Target, an HTH psq-type domain-containing protein: MLSKNHHFLKKFSISDAAIAYRKPRSTILKYIKSGDFELDYNNLIEYSQLVKKLGEITSPIRDERDQQIEKLKDEVMHLKKQLNFFKYTSISNKHRLLISHKDSI

Starting binder, a nanobody: QVQLQESGGGLVQAGGSLRLSCAASGNISNILAMGWYRQAPGKEREFVASIFVSGTTNYADSVKGRFTISRDNAKNTVYLQMNSLKPEDTAVYYCAVARISYSSGPRLEDYWGQGTQVTVSS

Here is the predicted structure of the unmutated complex.
Amino acid sequence: MLSKNHHFLKKFSISDAAIAYRKPRSTILKYIKSGDFELDYNNLIEYSQLVKKLGEITSPIRDERDQQIEKLKDEVMHLKKQLNFFKYTSISNKHRLLISHKDSI
Amino acid sequence: QVQLQESGGGLVQAGGSLRLSCAASGNISNILAMGWYRQAPGKEREFVASIFVSGTTNYADSVKGRFTISRDNAKNTVYLQMNSLKPEDTAVYYCAVARISYSSGPRLEDYWGQGTQVTVSS
Repeated sequence: MLSKNHHFLKKFSISDAAIAYRKPRSTILKYIKSGDFELDYNNLIEYSQLVKKLGEITSPIRDERDQQIEKLKDEVMHLKKQLNFFKYTSISNKHRLLISHKDSI
Repeated sequence: QVQLQESGGGLVQAGGSLRLSCAASGNISNILAMGWYRQAPGKEREFVASIFVSGTTNYADSVKGRFTISRDNAKNTVYLQMNSLKPEDTAVYYCAVARISYSSGPRLEDYWGQGTQVTVSS
């Protein structure tokens, strides 16, 4: 998901942020004035600051489902890394790895 | 629905240059940003470069100063000029588009191309 890849959507202009969050530019400028966002020397805002104040770029209903999907993807990646570690140390748990193959979504 | 067509990949000697293109078609309204990822064999897909509709660019550290992303808004086409190519740049390069949909409330939609092979020989 491109919104979770902070490199693709790392830095936003004021106009980019306004478009992405469907906010007037004046609202983005207000948040800069209040100190919620800091501009770099190129007048760009880090996406992490936008997320902290305004959340991810998604709808509330779709946010809940998309967030659950991304959370599950992160959990699967974490479990795969743990399983590879067990294989490396000869304490492999290959029946738990096979569960993900049988439960293909 | 957005369709992406990539072109410009191929084989090149180290130190050489290539220019990748990606044309977006279909429902191209409200494109926020376009860009490129790459994936080498046995490695995870990694970010290369992106460009917002405003012209704002972002680059991976590994390509800064060597690669330049640009956009032709009239053609909804993004370009990646790759200079001073190294063998470690060998990968499948994927075009990506971030689009904002408003039909059921604002949400980010991701679209991906099929990829184009870039091979840099030593």

The site includes the target's N-terminal stretch from Lys4 to Ser13, the helical residues Asp16 and Ile19 to Tyr21, and loop residues Arg22, Leu44 and Glu56 to Ser59. Nanobody numbering is sequential rather than by an antibody scheme. All structures and binding effects here are computed, not measured, and may be mistaken. Each round alters the parent sequence, meaning the best design so far.

## Round 1: position 52

What happens when CDR2 phenylalanine 52 is changed to leucine?

The substitution is predicted to stabilize the complex and is kept. Leucine touches the same target residues, Leu9, Phe12 and Asp16, while binder Val53 reaches target Ile19 and binder Ser54 adds hydrogen bonds to target Ser13 and Asp16. The smaller side chain may let the loop settle closer.

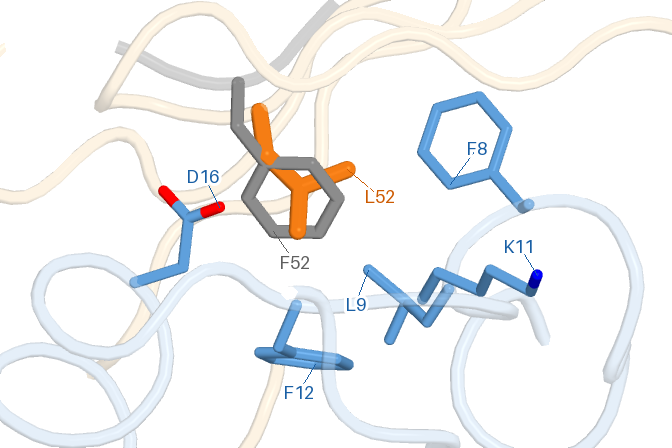
Phenylalanine 52 to leucine near target Leu9, Phe12 and Asp16, with the old side chain gray, the new one orange and target residues blue. In every panel, a dashed line is a polar contact in that particular model; the text goes by what most predictions agree on, which may be fewer bonds.

## Round 2: positions 50, 98, 108 and 110

How does the binder fare with serine 50 to glycine in CDR2, plus alanine 98 to tryptophan, leucine 108 to isoleucine and aspartate 110 to glutamate in CDR3?

The modelled interface deteriorates sharply, so the parent sequence stays. Glycine loses serine's hydrogen bond to the target Phe8 backbone, and bulky tryptophan meets target His6 and Phe8 as the binder moves. Isoleucine's backbone bond to target Thr58 and glutamate's salt bridge with target Arg62 evidently do not compensate.

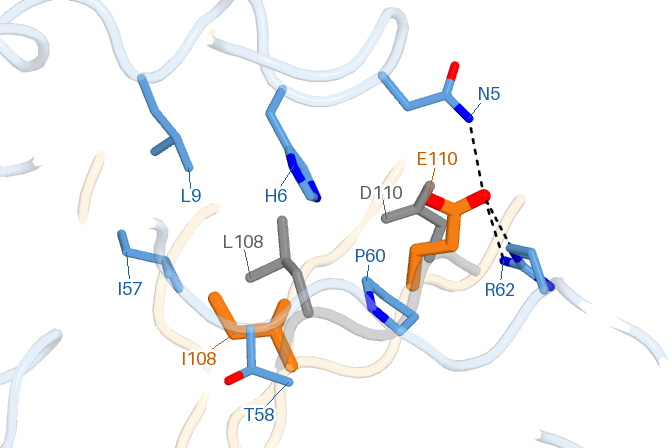
Leucine 108 to isoleucine and aspartate 110 to glutamate, with target Asn5, Ile57, Thr58 and Arg62.

## Round 3: positions 56 and 109

What follows from threonine 56 to valine in CDR2 with glutamate 109 to lysine in CDR3?

The pair is computed to be favorable, and both are carried forward. Valine gives up a hydrogen bond to target Asp16 but stays against target Leu44, a suitably nonpolar partner. Lysine only grazes target Glu70. The binder repositions, bringing its Leu52 onto target Phe8, but neither substitution can be credited alone.

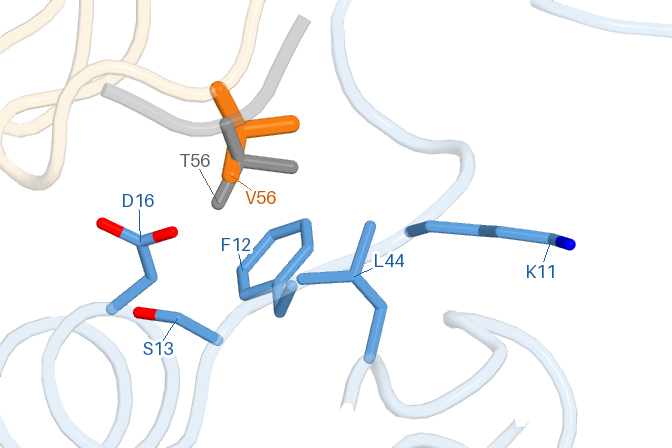
Threonine 56 to valine, with target Asp16 and Leu44.

## Round 4: positions 30 and 102

What is the effect of asparagine 30 to tyrosine in CDR1 and tyrosine 102 to methionine in CDR3?

Together they are predicted to be neutral, and neither is kept. Tyrosine 30 reaches target Arg22, where asparagine had no lasting contact. Methionine also lies against Arg22 but loses the old hydrogen bond to the target Ile19 backbone, so gain and loss may cancel.

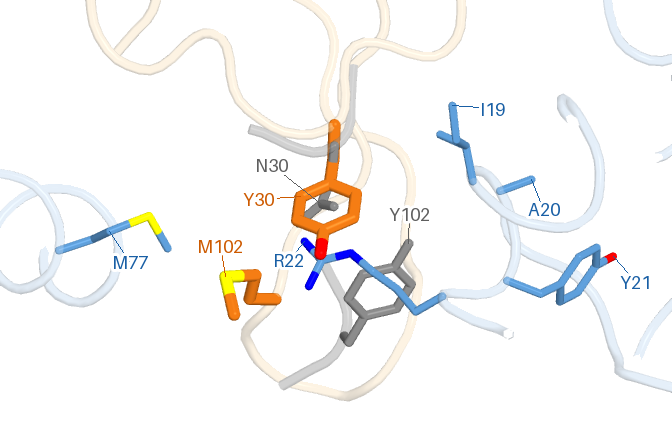
Tyrosine 102 to methionine and asparagine 30 to tyrosine, with target Ile19 and Arg22.

## Round 5: positions 107 and 109

How does CDR3 respond to arginine 107 to glycine and lysine 109 to proline?

By the model, this variant is less likely to bind, and it is dropped. Glycine forfeits salt bridges to target Asp63 and Asp66. Proline meets target Phe8, but the binder shifts and its Tyr37 leaves target Asn5. Both new residues alter backbone flexibility, which may reshape the loop.

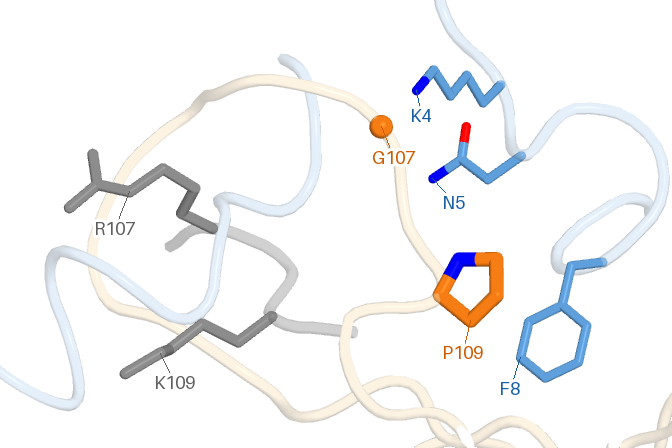
Arginine 107 to glycine and lysine 109 to proline near target Asn5 and Phe8, with the old binder overlaid on the new pose.

## Round 6: positions 56 and 98

What do valine 56 to isoleucine and alanine 98 to lysine do?

They are predicted to be strongly deleterious and are discarded. The binder cannot be placed reliably, so there are no new contacts to interpret. Valine lay against target Leu44 and alanine against target Phe8, where a long, charged lysine would plausibly fit poorly.

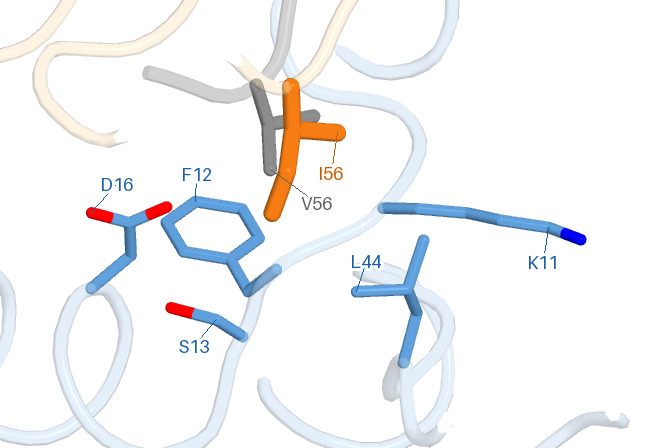
Valine 56 to isoleucine, with target Asp16 and Leu44.

## Round 7: positions 30, 100, 102 and 107

What if asparagine 30 to tyrosine and tyrosine 102 to methionine are combined with isoleucine 100 to serine and arginine 107 to leucine in CDR3?

The modelled interface improves, and all four enter the parent sequence. Isoleucine simply rested on target Ala20, whereas serine also hydrogen-bonds to the backbone of target Ile19 and Ala20 and, through its own backbone, to target Arg22. Tyrosine and methionine both meet Arg22. Leucine trades arginine's salt bridges for contact with target Thr58 and Ser59. Since the first pair was neutral before, the gain probably involves position 100, 107 or both.

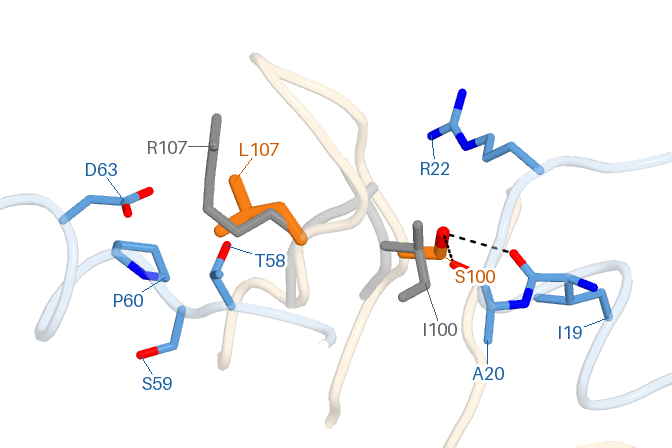
Arginine 107 to leucine and isoleucine 100 to serine, with target Ile19, Ala20, Thr58 and Ser59.

## Round 8: position 100

What comes of serine 100 to isoleucine on its own?

This reversal is predicted to destabilize the complex, so serine stays. Isoleucine retains the contact with target Ala20 and the backbone bond to target Arg22, but has no hydroxyl to offer the Ile19 and Ala20 backbone. Those bonds probably account for serine's advantage.

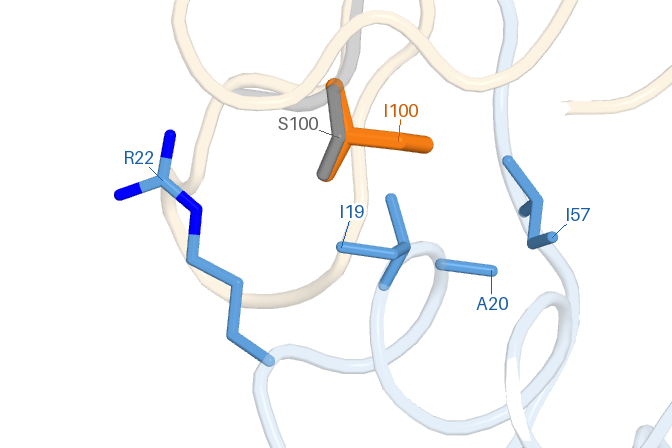
Serine 100 to isoleucine near target Ile19, Ala20 and Arg22, with the old binder overlaid on the new pose.

## Round 9: positions 30, 100, 102 and 106

What results from tyrosine 30 to aspartate, serine 100 to isoleucine, methionine 102 to glutamate and proline 106 to valine?

The set is computed to be highly unfavorable and is rejected. Both acids merely brush target Arg22, forming no salt bridge despite their opposite charge. Position 100 loses its hydrogen bonds, and position 106, in CDR3, leaves target Tyr21 as the binder moves.

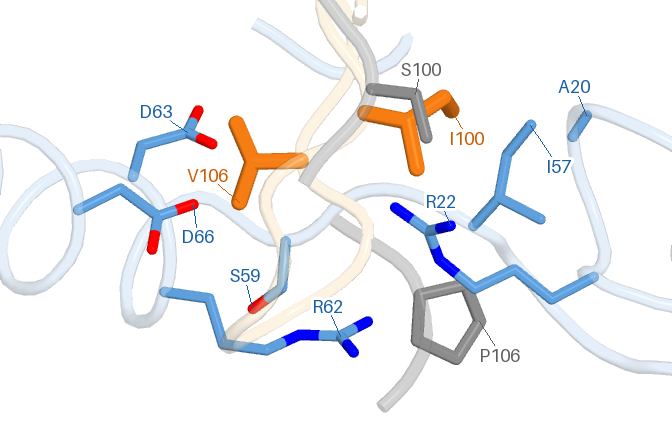
Proline 106 to valine and serine 100 to isoleucine, with target Ala20, Arg22 and Ile57 and the old binder overlaid on the new pose.

## Round 10: positions 56 and 106

Where do valine 56 to threonine and proline 106 to tyrosine lead?

The model makes binding much less likely, and the parent sequence stands. Threonine regains its hydrogen bond to target Asp16, but tyrosine gives up proline's contact with target Tyr21 and finds little in exchange. Proline's rigid ring may help shape CDR3, though this pair cannot prove it.

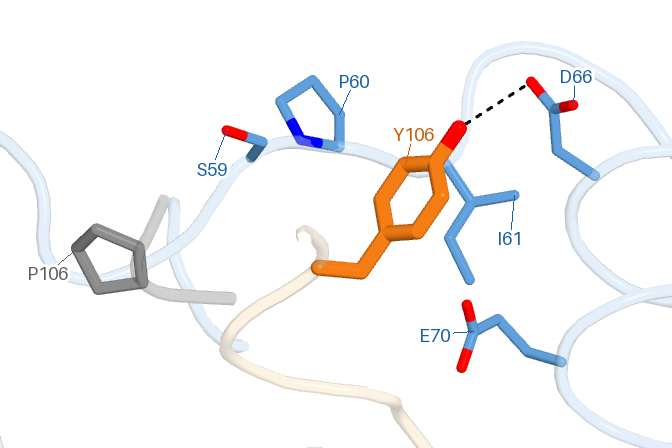
Proline 106 to tyrosine near target Ser59 and Asp66, with the old binder overlaid on the new pose.

## Round 11: position 52

What difference does leucine 52 to isoleucine make?

It is predicted to destabilize the complex severely, and leucine remains. Leucine touches target Phe8, Phe12 and Asp16, while isoleucine keeps only Asp16. The two are isomers, so the cause is probably shape: isoleucine branches closer to the backbone and may fit the aromatic rings poorly.

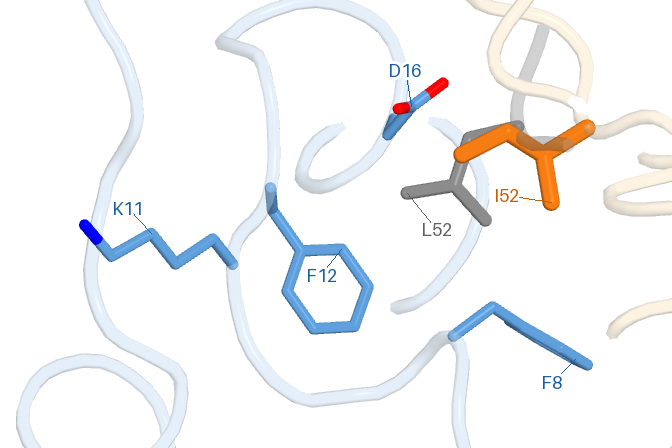
Leucine 52 to isoleucine, with target Phe8, Phe12 and Asp16.

## Round 12: position 108

How does leucine 108 to glutamine affect the complex?

The modelled interface deteriorates greatly, and the substitution is set aside. Leucine sits against target Phe8 and Ile57, whereas glutamine finds no lasting partner and the binder changes position. A polar amide seems ill suited to this hydrophobic patch.

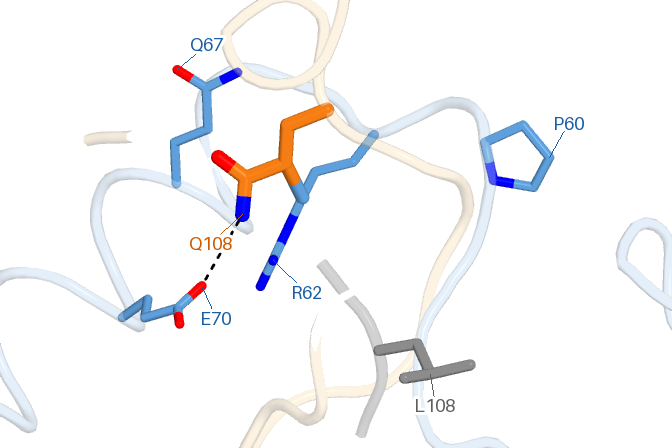
Leucine 108 to glutamine, with target Pro60, Arg62 and Glu70 and the old binder overlaid on the new pose.

## Round 13: positions 108 and 110

What about leucine 108 to isoleucine with aspartate 110 to serine?

This pair is predicted to be deleterious and is not adopted. Isoleucine preserves the contacts with target Phe8 and Ile57 and adds a backbone bond to target Thr58. Serine loses aspartate's hydrogen bonds to target Asn5 and His6, the likelier cost, although it is not tested separately.

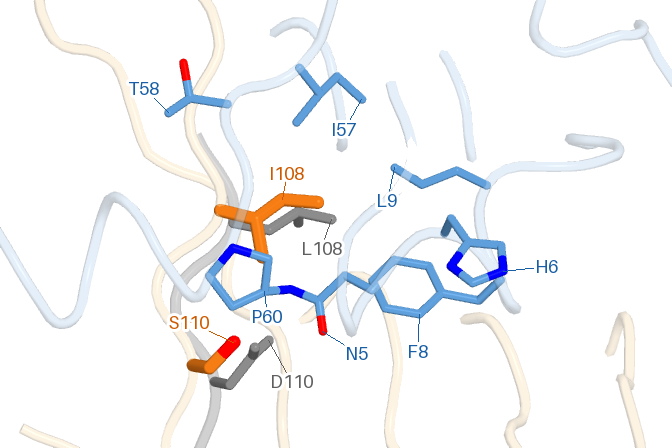
Leucine 108 to isoleucine and aspartate 110 to serine, with target Asn5, His6, Phe8 and Ile57.

## Round 14: position 108

What does leucine 108 to tryptophan bring?

It is computed to be very unfavorable, so leucine is retained. No trustworthy binding arrangement emerges, leaving contacts unable to explain the result. The large indole may not fit leucine's space beside target Phe8 and Ile57.

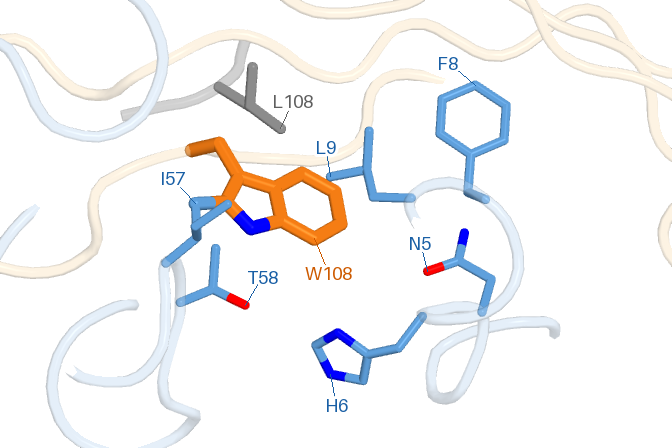
Leucine 108 to tryptophan, with target Phe8 and Ile57.

## Round 15: positions 50 and 98

How do serine 50 to asparagine and alanine 98 to leucine perform?

The variant is far less likely to bind, by the model, and is abandoned. Both original residues touch target Phe8, but asparagine hardly does, and leucine meets target His6 instead. Binder Leu32 and Ala33 lose Phe8 too, suggesting that larger side chains crowd the ring out.

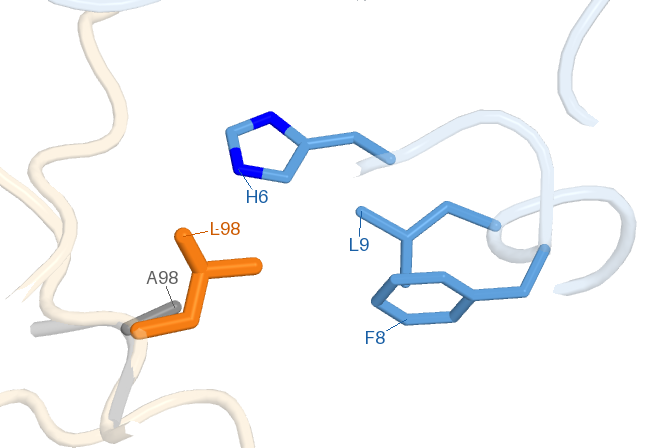
Alanine 98 to leucine near target His6 and Phe8, with the old binder overlaid on the new pose.

## Round 16: positions 30 and 100

What is the outcome of tyrosine 30 to phenylalanine and serine 100 to tyrosine?

The prediction is a strongly destabilized complex, and both are rejected. Phenylalanine loses tyrosine's hold on target Ile19 and Arg22. The new tyrosine touches Ile19 but makes none of serine's hydrogen bonds, perhaps because its hydroxyl lies too far out.

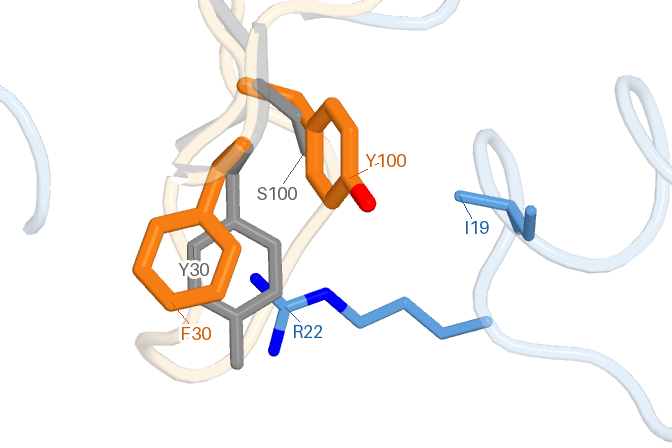
Serine 100 to tyrosine and tyrosine 30 to phenylalanine near target Ile19 and Arg22, with the old binder overlaid on the new pose.

## Round 17: position 108

What changes with leucine 108 to phenylalanine?

The substitution is predicted to be highly deleterious, leaving the parent sequence in place. Phenylalanine contacts target Ile57 and Thr58 and gains a backbone bond to Ile57, but lets go of target Phe8. Binder Ser100 also loses its bond to target Ala20. Hydrophobicity alone appears insufficient here.

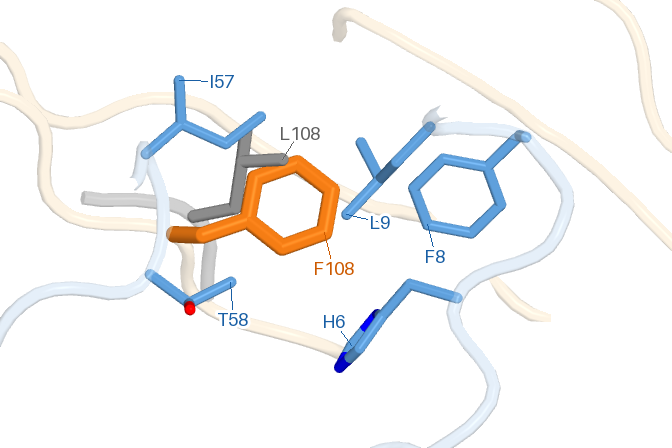
Leucine 108 to phenylalanine near target Phe8, Ile57 and Thr58, with the old binder overlaid on the new pose.

## Round 18: position 52

What happens with leucine 52 to valine?

The modelled interface deteriorates steeply, and leucine stays. Valine touches target Leu9 and Asp16 but misses Phe8 and Phe12. Like isoleucine, it branches next to the backbone, and it is shorter too, which may keep it from the rings.

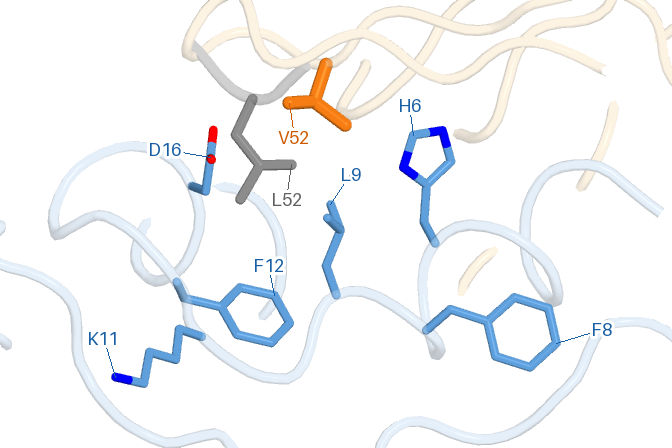
Leucine 52 to valine, with target Phe8, Leu9, Phe12 and Asp16.

## The resulting design

The best design comes from round 7 and carries the substitutions of rounds 1, 3 and 7. It is predicted to bind far better than the start, with a confidently modelled interface.

Final binder: QVQLQESGGGLVQAGGSLRLSCAASGNISYILAMGWYRQAPGKEREFVASILVSGVTNYADSVKGRFTISRDNAKNTVYLQMNSLKPEDTAVYYCAVARSSMSSGPLLKDYWGQGTQVTVSS

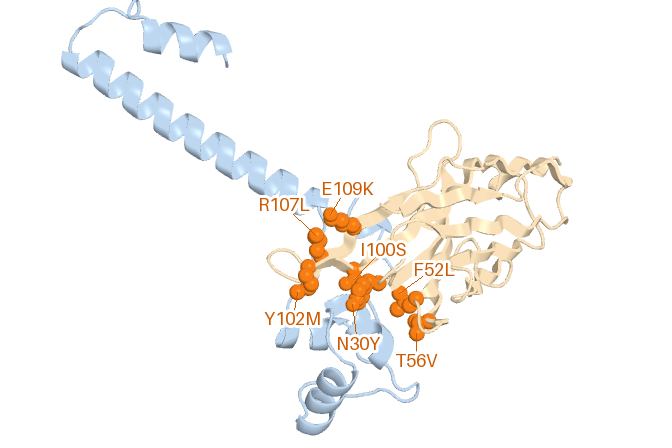
The whole final complex, with the target pale blue, the binder pale orange and side chains that differ from the start as orange spheres.

## What this target wants

The predictions favor a close, largely nonpolar fit around target Phe8, supplied by binder Leu32, Ala33, Ser50, Leu52, Ala98 and Leu108. Leucine is preferred at 52 over phenylalanine, isoleucine and valine, and at 108 over glutamine, phenylalanine and tryptophan. Small residues look safest at 50 and 98, although their replacements were only tried in combinations.

Around this core, the model favors hydrogen bonds: binder Ser100 to the target Ile19 and Ala20 backbone, binder Ser54 to target Asp16, and binder Tyr37 and Asp110 to target Asn5. Of these, only Ser100 was tested alone. On less direct evidence, it also favors binder Tyr30 and Met102 against target Arg22, binder Val56 against target Leu44, and binder Pro106 against target Tyr21.

The predictions argue against crowding Phe8, putting a bulky residue at binder position 100, or counting on acidic residues to capture Arg22.